Scientist: The target is a PepSY domain-containing protein from Rhodospirillales, possibly just one domain of it, and the binder is a nanobody.

The target sequence is: MMTRSIRILAALASLSFAAPAFAADLCKPADGPAKPESEIRAMLEGQGYQIRKIATEDGCIEMKGTDKAGKRAEVYVHPVTGEIVKVK

The starting nanobody is: QVQLVESGGGLVRTGGSLRLSCAASGSSLGSYPRKWYRQAPGLQREWIATIMRNGFTFYASSVEGRFTGSRENEETVYLYLNNLEPEDTAVYYCEVKIIETEVSYWGQGTQVTVSS

Folding the sequences together gives this model.
Amino acid sequence: MMTRSIRILAALASLSFAAPAFAADLCKPADGPAKPESEIRAMLEGQGYQIRKIATEDGCIEMKGTDKAGKRAEVYVHPVTGEIVKVK
Amino acid sequence: QVQLVESGGGLVRTGGSLRLSCAASGSSLGSYPRKWYRQAPGLQREWIATIMRNGFTFYASSVEGRFTGSRENEETVYLYLNNLEPEDTAVYYCEVKIIETEVSYWGQGTQVTVSS
């Protein structure tokens, strides 16, 4: 009488919680198309900004230039909503 | 050579009006905003108006409703000073900033004196 006990080893898959190692984007993703750069430029110039350059930063459109009073400004605009989310 | 010249200052009584002009010489300046500042004795220079290339104008709260900026052409802008008060006594300057290089050019200023 040979009783073979088959031990089934269930491999427990370890779910490692990797903490996200990223800084949160200032401009969070949103549904819908990004606004054209020309629209963002017109809006900023309509508030008195003199634009030196525009780039992408932290999920935002970042404008570097001066404000209406001639002070150095960095303006962050949400690409989908067109809202100014930060001014430095 | 970029050069700005302010003119039109003078002595005026309280409630009076003046028209200042800012003439720029040098190529390609009409594409930049023209800004007005003033400096009273012992105070910091104060921004008062901006005239954008597209004709939009912006004012400091201290002068809004009394001062009006306009652009005559690419070289010349005006600042109309109305309902003047003794506190408006200052040297008035205009500026153009070449935004690509961040270099500012200033005029020598024009004196405005408002008597009681």
């Amino acid at each position: 009488m040979m009783t073979r006990s088959i031990r089934i080893l269930a491999a427990l898959a370890s779910l490692s919680f990797a903490a996200p190692a990223f800084a949160a984007d200032l401009c969070k993703p949103a549904d819908g198309p990004a606004k054209p750069e020309s629209e963002i430029r017109a809006m900023l110039e309509g508030q008195g900004y003199q634009i030196r350059k525009i780039a992408t930063e932290d999920g935002c459109i970042e404008m570097k230039g001066t404000d209406k009073a001639g002070k150095r400004a960095e303006v962050y605009v949400h690409p989908v909503t067109g809202e100014i989310v930060k001014v430095k | 050579q970029v050069q700005l010249v302010e003119s039109g200052g003078g002595l005026v009584r309280t409630g009076g009006s003046l028209r200042l002009s800012c003439a720029a010489s040098g190529s390609s300046l009409g594409s930049y905003p023209r800004k007005w500042y003033r400096q009273a004795p012992g105070l910091q220079r104060e921004w008062i108006a901006t005239i954008m290339r597209n004709g939009f104008t912006f004012y400091a709260s201290s002068v809004e409703g009394r001062f009006t900026g306009s652009r005559e052409n690419e070289e010349t802008v005006y600042l109309y000073l109305n309902n003047l008060e003794p506190e408006d006594t200052a040297v008035y300057y205009c500026e153009v900033k070449i935004i690509e290089t961040e270099v500012s050019y200033w005029g020598q200023g024009t004196q405005v004196t408002v008597s009681s």

Where do they meet?

Colleague: The site spans two stretches of the target. One runs from a helix bearing Glu45, Gly46 and Gln47, through a loop from Gly48 to Ile51, to Arg52 on a strand. The other is a loop that includes Thr66 to Gly70. All structures and effects on binding here are computed, and nothing is measured. Numbering is sequential along each chain, with no antibody scheme.

Scientist: What does the nanobody put against that surface?

Colleague: In CDR1, Pro33 and Lys35 meet target Gln50. Framework residues Tyr37 and Trp47, along with Thr50 of CDR2, hydrogen-bond to the target backbone at Lys68 or Ala69. Also in CDR2, Met52, Phe56 and Phe58 cover the helix end, and Arg53 forms a salt bridge with target Glu45. From CDR3, Lys97 and Ile99 reach target Gln50, while Glu102 pairs with target Arg52. This design is our first reference, meaning the best so far, from which each candidate is made and against which it is judged.

Scientist: What does Lys35Ser do in CDR1?

Colleague: It is predicted to be strongly deleterious. The lysine hydrogen-bonds to target Gln50 and lies against Ala69 and Gly70, whereas with serine the nanobody cannot be placed reliably. Serine is probably too short to span the two target loops.

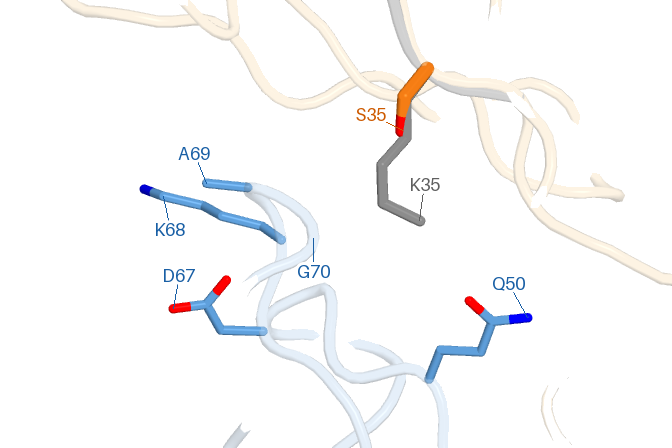
Lys35Ser is overlaid on the reference pose near target Gln50, Ala69 and Gly70, with the old side chain gray, the new one orange and target residues blue. The close-ups each come from a single predicted structure, whose polar contacts are dashed; the description keeps to bonds found in a majority of the models.

Scientist: And Phe56Lys, in CDR2?

Colleague: That candidate is predicted to bind better and becomes the reference. Phenylalanine rests against target Gly46, while lysine hydrogen-bonds to that residue's backbone. Helix ends often expose carbonyl oxygens, so a positively charged donor may suit this spot better than a ring.

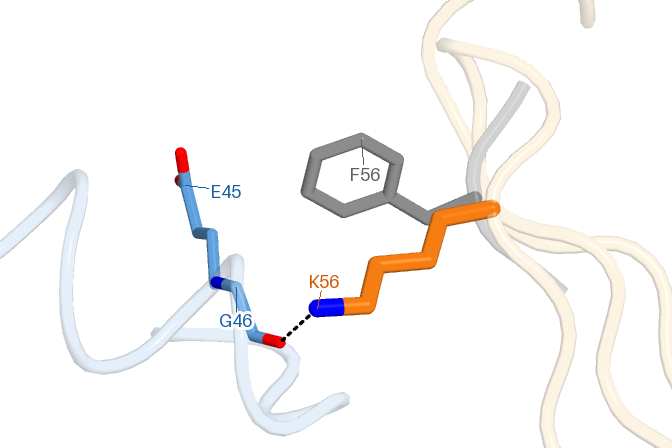
Phe56Lys is shown beside target Glu45 and Gly46.

Scientist: How does Ile99Pro fare in CDR3?

Colleague: It is predicted to bind worse, so isoleucine stays. Isoleucine touches target Gln50, Ile51 and Arg52, and proline loses Ile51. Elsewhere, binder Met52 gains contact with target Glu45, but binder Lys35 loses its hydrogen bond to target Gln50. Proline's constrained ring may shift how the loop sits.

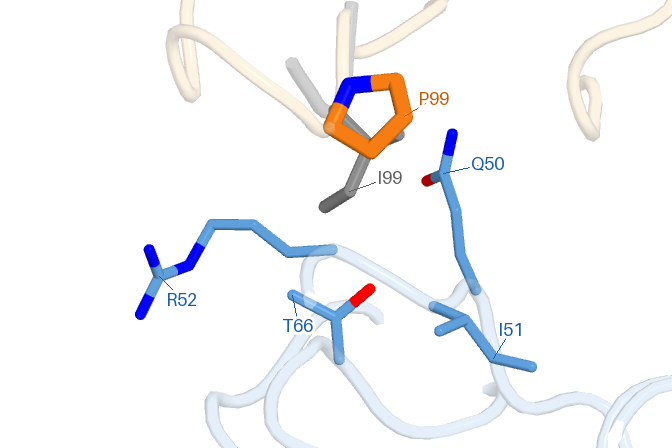
Ile99Pro appears with target Gln50, Ile51 and Arg52.

Scientist: What about Ile99Ser?

Colleague: The predicted effect is strongly deleterious. Serine touches target Gln50 and hydrogen-bonds to it, but gives up Ile51 and Arg52. Binder Met52 again reaches target Glu45, while binder Lys35 and Tyr37 lose their hold on target Ala69. A new hydrogen bond apparently cannot replace isoleucine's nonpolar fit.

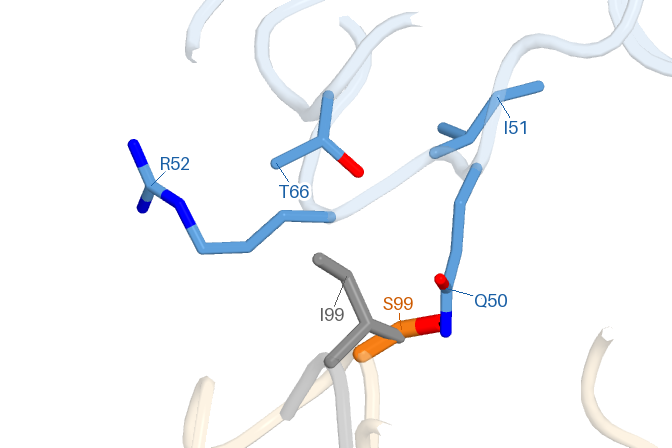
Ile99Ser is drawn against target Gln50, Ile51 and Arg52.

Scientist: Back in CDR2, what happens with Phe58Thr?

Colleague: This candidate is predicted to bind far worse. In the reference, the ring lies across target Gln47, Gly48 and Lys68, joining both stretches of the site. Threonine yields no dependable arrangement of the complex, plausibly because it cannot cover that surface.

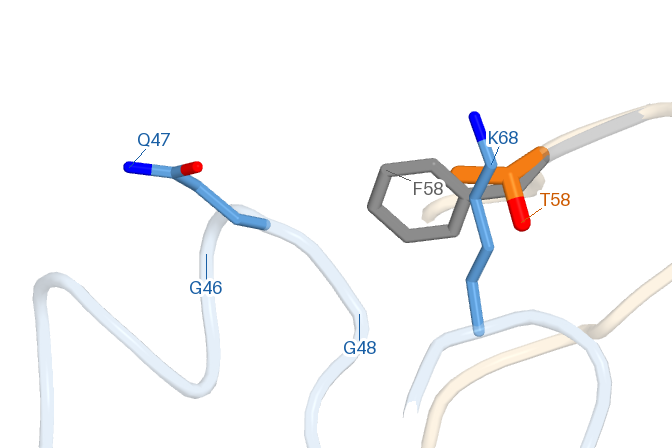
Phe58Thr is overlaid on the reference pose by target Gln47, Gly48 and Lys68.

Scientist: What comes of Leu29Val, in CDR1?

Colleague: It is predicted to be beneficial, and joins Phe56Lys in the reference. Neither leucine nor valine keeps in contact with the target, so the contacts do not explain the gain. An effect on the shape of CDR1 is one possibility.

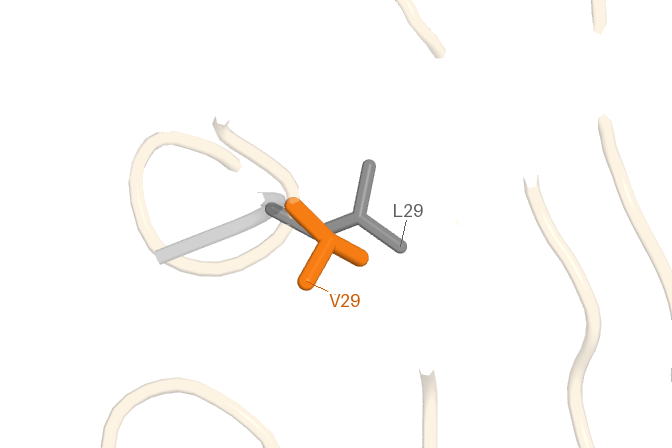
Leu29Val is shown with no target residue near enough to draw.

Scientist: How about Ile99Phe in CDR3?

Colleague: Predicted binding is far worse. Isoleucine sits against target Gln50 and Arg52 in the current reference, and phenylalanine leaves the binding mode uncertain. Taken with proline and serine, this suggests that the position needs a particular shape as well as hydrophobicity.

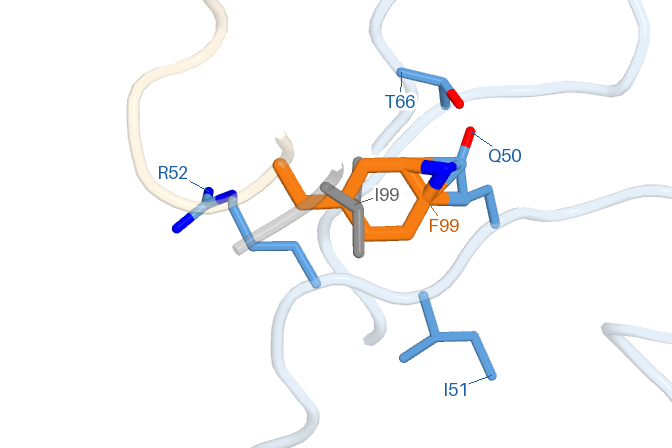
Ile99Phe appears near target Gln50, Ile51 and Arg52.

Scientist: Suppose all three CDRs change, with Lys35Asn/Met52Ile/Ile99Tyr?

Colleague: The combination is predicted to be strongly deleterious. In the reference, the lysine meets target Gln50, Ala69 and Gly70, the methionine meets Gly48, and the isoleucine meets Gln50 and Arg52. The candidate has no trustworthy placement to compare. Earlier candidates make binder positions 35 and 99 suspects, but the loss cannot be assigned to one edit.

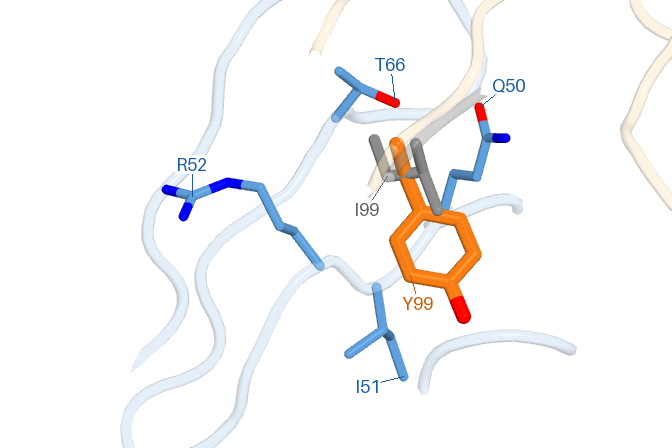
Ile99Tyr is overlaid on the reference pose beside target Gln50, Ile51 and Arg52.

Scientist: And Thr50Trp/Lys56Glu/Ile99Phe, across CDR2 and CDR3?

Colleague: It too is predicted to bind far worse, with no convincing complex. Binder Thr50 and Lys56 hydrogen-bond to the target backbone at Lys68 and Gly46, respectively. Tryptophan may crowd the former, and glutamate cannot donate to a carbonyl. However, Ile99Phe alone already causes a large predicted loss, so this says little about the other edits.

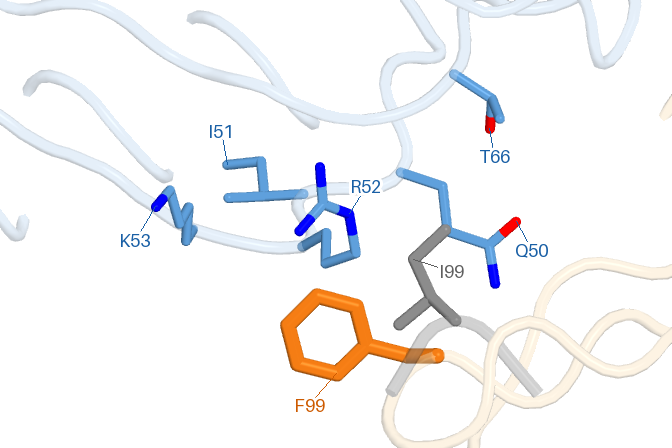
Ile99Phe from this candidate is overlaid on the reference pose near target Gln50, Arg52 and Lys53.

Scientist: What does Ser28Asn/Arg53Pro/Lys97Leu give, with one edit in each CDR?

Colleague: It is predicted to bind better, and all three edits enter the reference. Binder positions 28 and 53 have no lasting target contact before or after, since Arg53's initial salt bridge is already absent. Leu97 keeps the lysine's backbone hydrogen bond to target Gln50 but drops its contact with Thr66. These contacts do not account for the gain, and no single edit can take the credit.

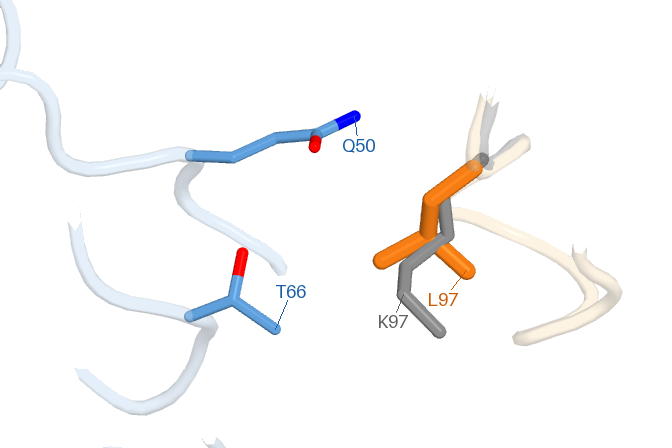
Lys97Leu is shown with target Gln50 and Thr66.

Scientist: From there, what is the effect of Leu97Ala?

Colleague: It is predicted to be strongly deleterious. Where leucine's backbone hydrogen-bonds to target Gln50, alanine only grazes that residue, and binder Trp47 loses its bond to the backbone of target Lys68. The larger side chain may help hold CDR3 in position.

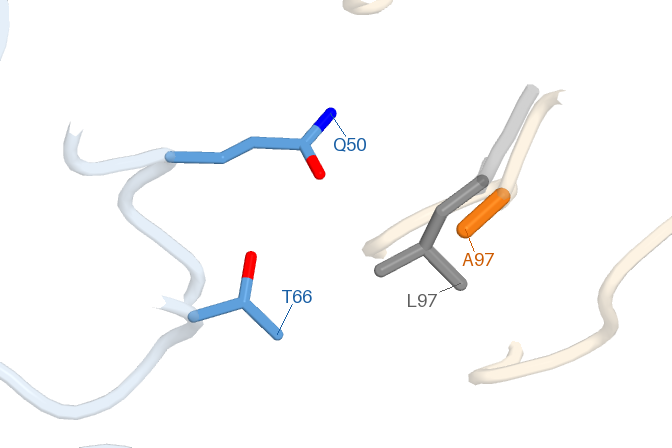
Leu97Ala is drawn beside target Gln50 and Thr66.

Scientist: What about Arg34Met/Leu97Phe/Ile99Leu, in CDR1 and CDR3?

Colleague: Together they are predicted to make binding far worse. Binder position 34 has no persistent target contact either way. Phe97 keeps the backbone bond to target Gln50 and adds contact with Thr66, while Leu99 touches target Gln50 and Arg52 as isoleucine does. Binder Glu102 stops resting against target Arg52, but such modest changes do not clearly explain the loss or single out an edit.

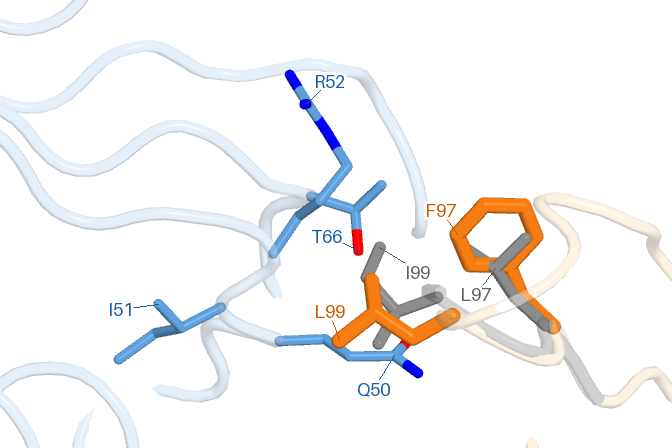
Leu97Phe and Ile99Leu appear with target Gln50, Arg52 and Thr66.

Scientist: How does Leu97Gln compare with the reference?

Colleague: It is predicted to bind far worse. The backbone bond to target Gln50 disappears, leaving only a glancing contact with Thr66. Glutamine is close to leucine in size, so nonpolar character or branching may matter here.

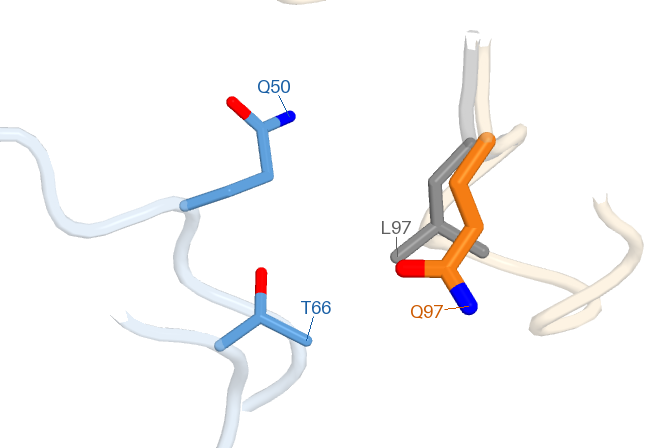
Leu97Gln is shown near target Gln50 and Thr66.

Scientist: And Pro33Ala, in CDR1?

Colleague: That edit is predicted to be about neutral, so the reference keeps proline. Both residues lie against target Gln50. Alanine gains a backbone hydrogen bond to it, perhaps through the amide hydrogen that proline lacks, while binder Leu97 loses its own. The changes may cancel.

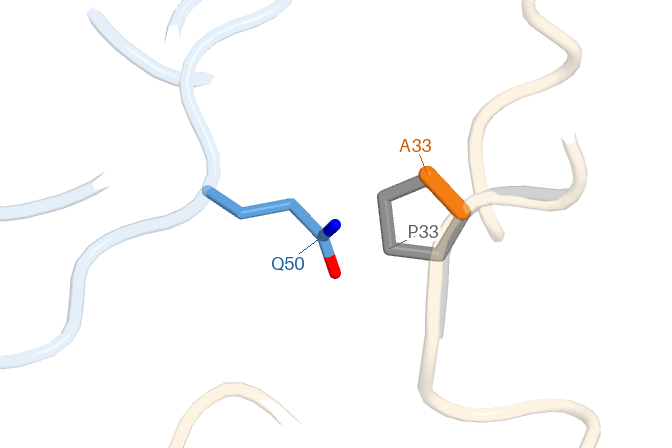
Pro33Ala is drawn next to target Gln50.

Scientist: What does Phe58Trp do in CDR2?

Colleague: The prediction is strongly deleterious. Tryptophan touches target Gln47, Gly48 and Lys68 just as phenylalanine does, so the contacts offer no explanation. Since threonine also fares badly, the position may need a ring of about phenylalanine's size.

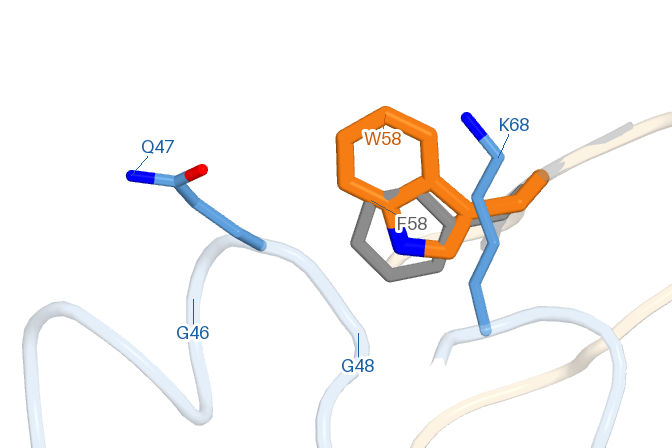
Phe58Trp appears against target Gln47, Gly48 and Lys68.

Scientist: What happens with Leu97Asp in CDR3?

Colleague: This candidate is predicted to bind far worse. Aspartate retains the backbone hydrogen bond to target Gln50, so that bond does not seem sufficient. A short, charged side chain may be costly to shield from water here.

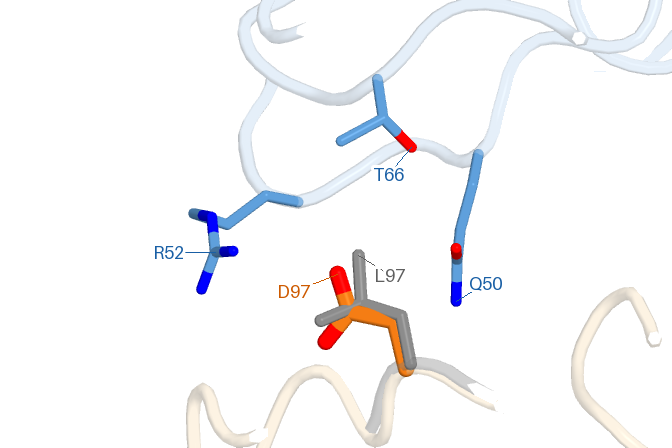
Leu97Asp is shown with target Gln50, Arg52 and Thr66.

Scientist: Which design comes out best overall?

Colleague: The reference carrying Ser28Asn/Leu29Val/Arg53Pro/Phe56Lys/Lys97Leu. It is predicted to bind far better than the start, with a confidently modelled interface.

Its sequence is: QVQLVESGGGLVRTGGSLRLSCAASGSNVGSYPRKWYRQAPGLQREWIATIMPNGKTFYASSVEGRFTGSRENEETVYLYLNNLEPEDTAVYYCEVLIIETEVSYWGQGTQVTVSS

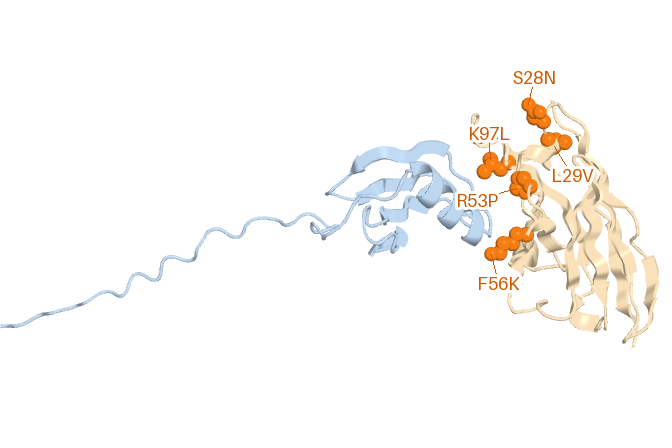
The whole final complex is shown with the target pale blue, the binder pale orange and the side chains that differ from the start as orange spheres.

Scientist: So what does this target want from a binder?

Colleague: The predictions favor hydrogen bonds to its backbone, combined with closely sized packing residues. Binder Tyr37, Trp47 and Thr50 bond to the target loop at Lys68 and Ala69, and lysine is preferred to phenylalanine at binder position 56, opposite target Gly46. Binder Lys35 supplies a long side chain against target Ala69 and Gly70, although its bond to Gln50 is absent from the final model.

For packing, they favor phenylalanine at binder position 58 and isoleucine at 99. Leucine at 97 does better than alanine, glutamine or aspartate, while 33 accepts proline or alanine. Binder Glu102 ends up forming salt bridges with target Arg52 and Arg72, which suggests keeping an acid there, though no candidate tests it. Away from the interface, valine is favored over leucine at binder position 29.

On the binder, the predictions argue against shortening Lys35 to serine, making Phe58 smaller or larger, putting proline, serine or an aromatic ring at 99, and placing a tiny, amide or acidic side chain at 97.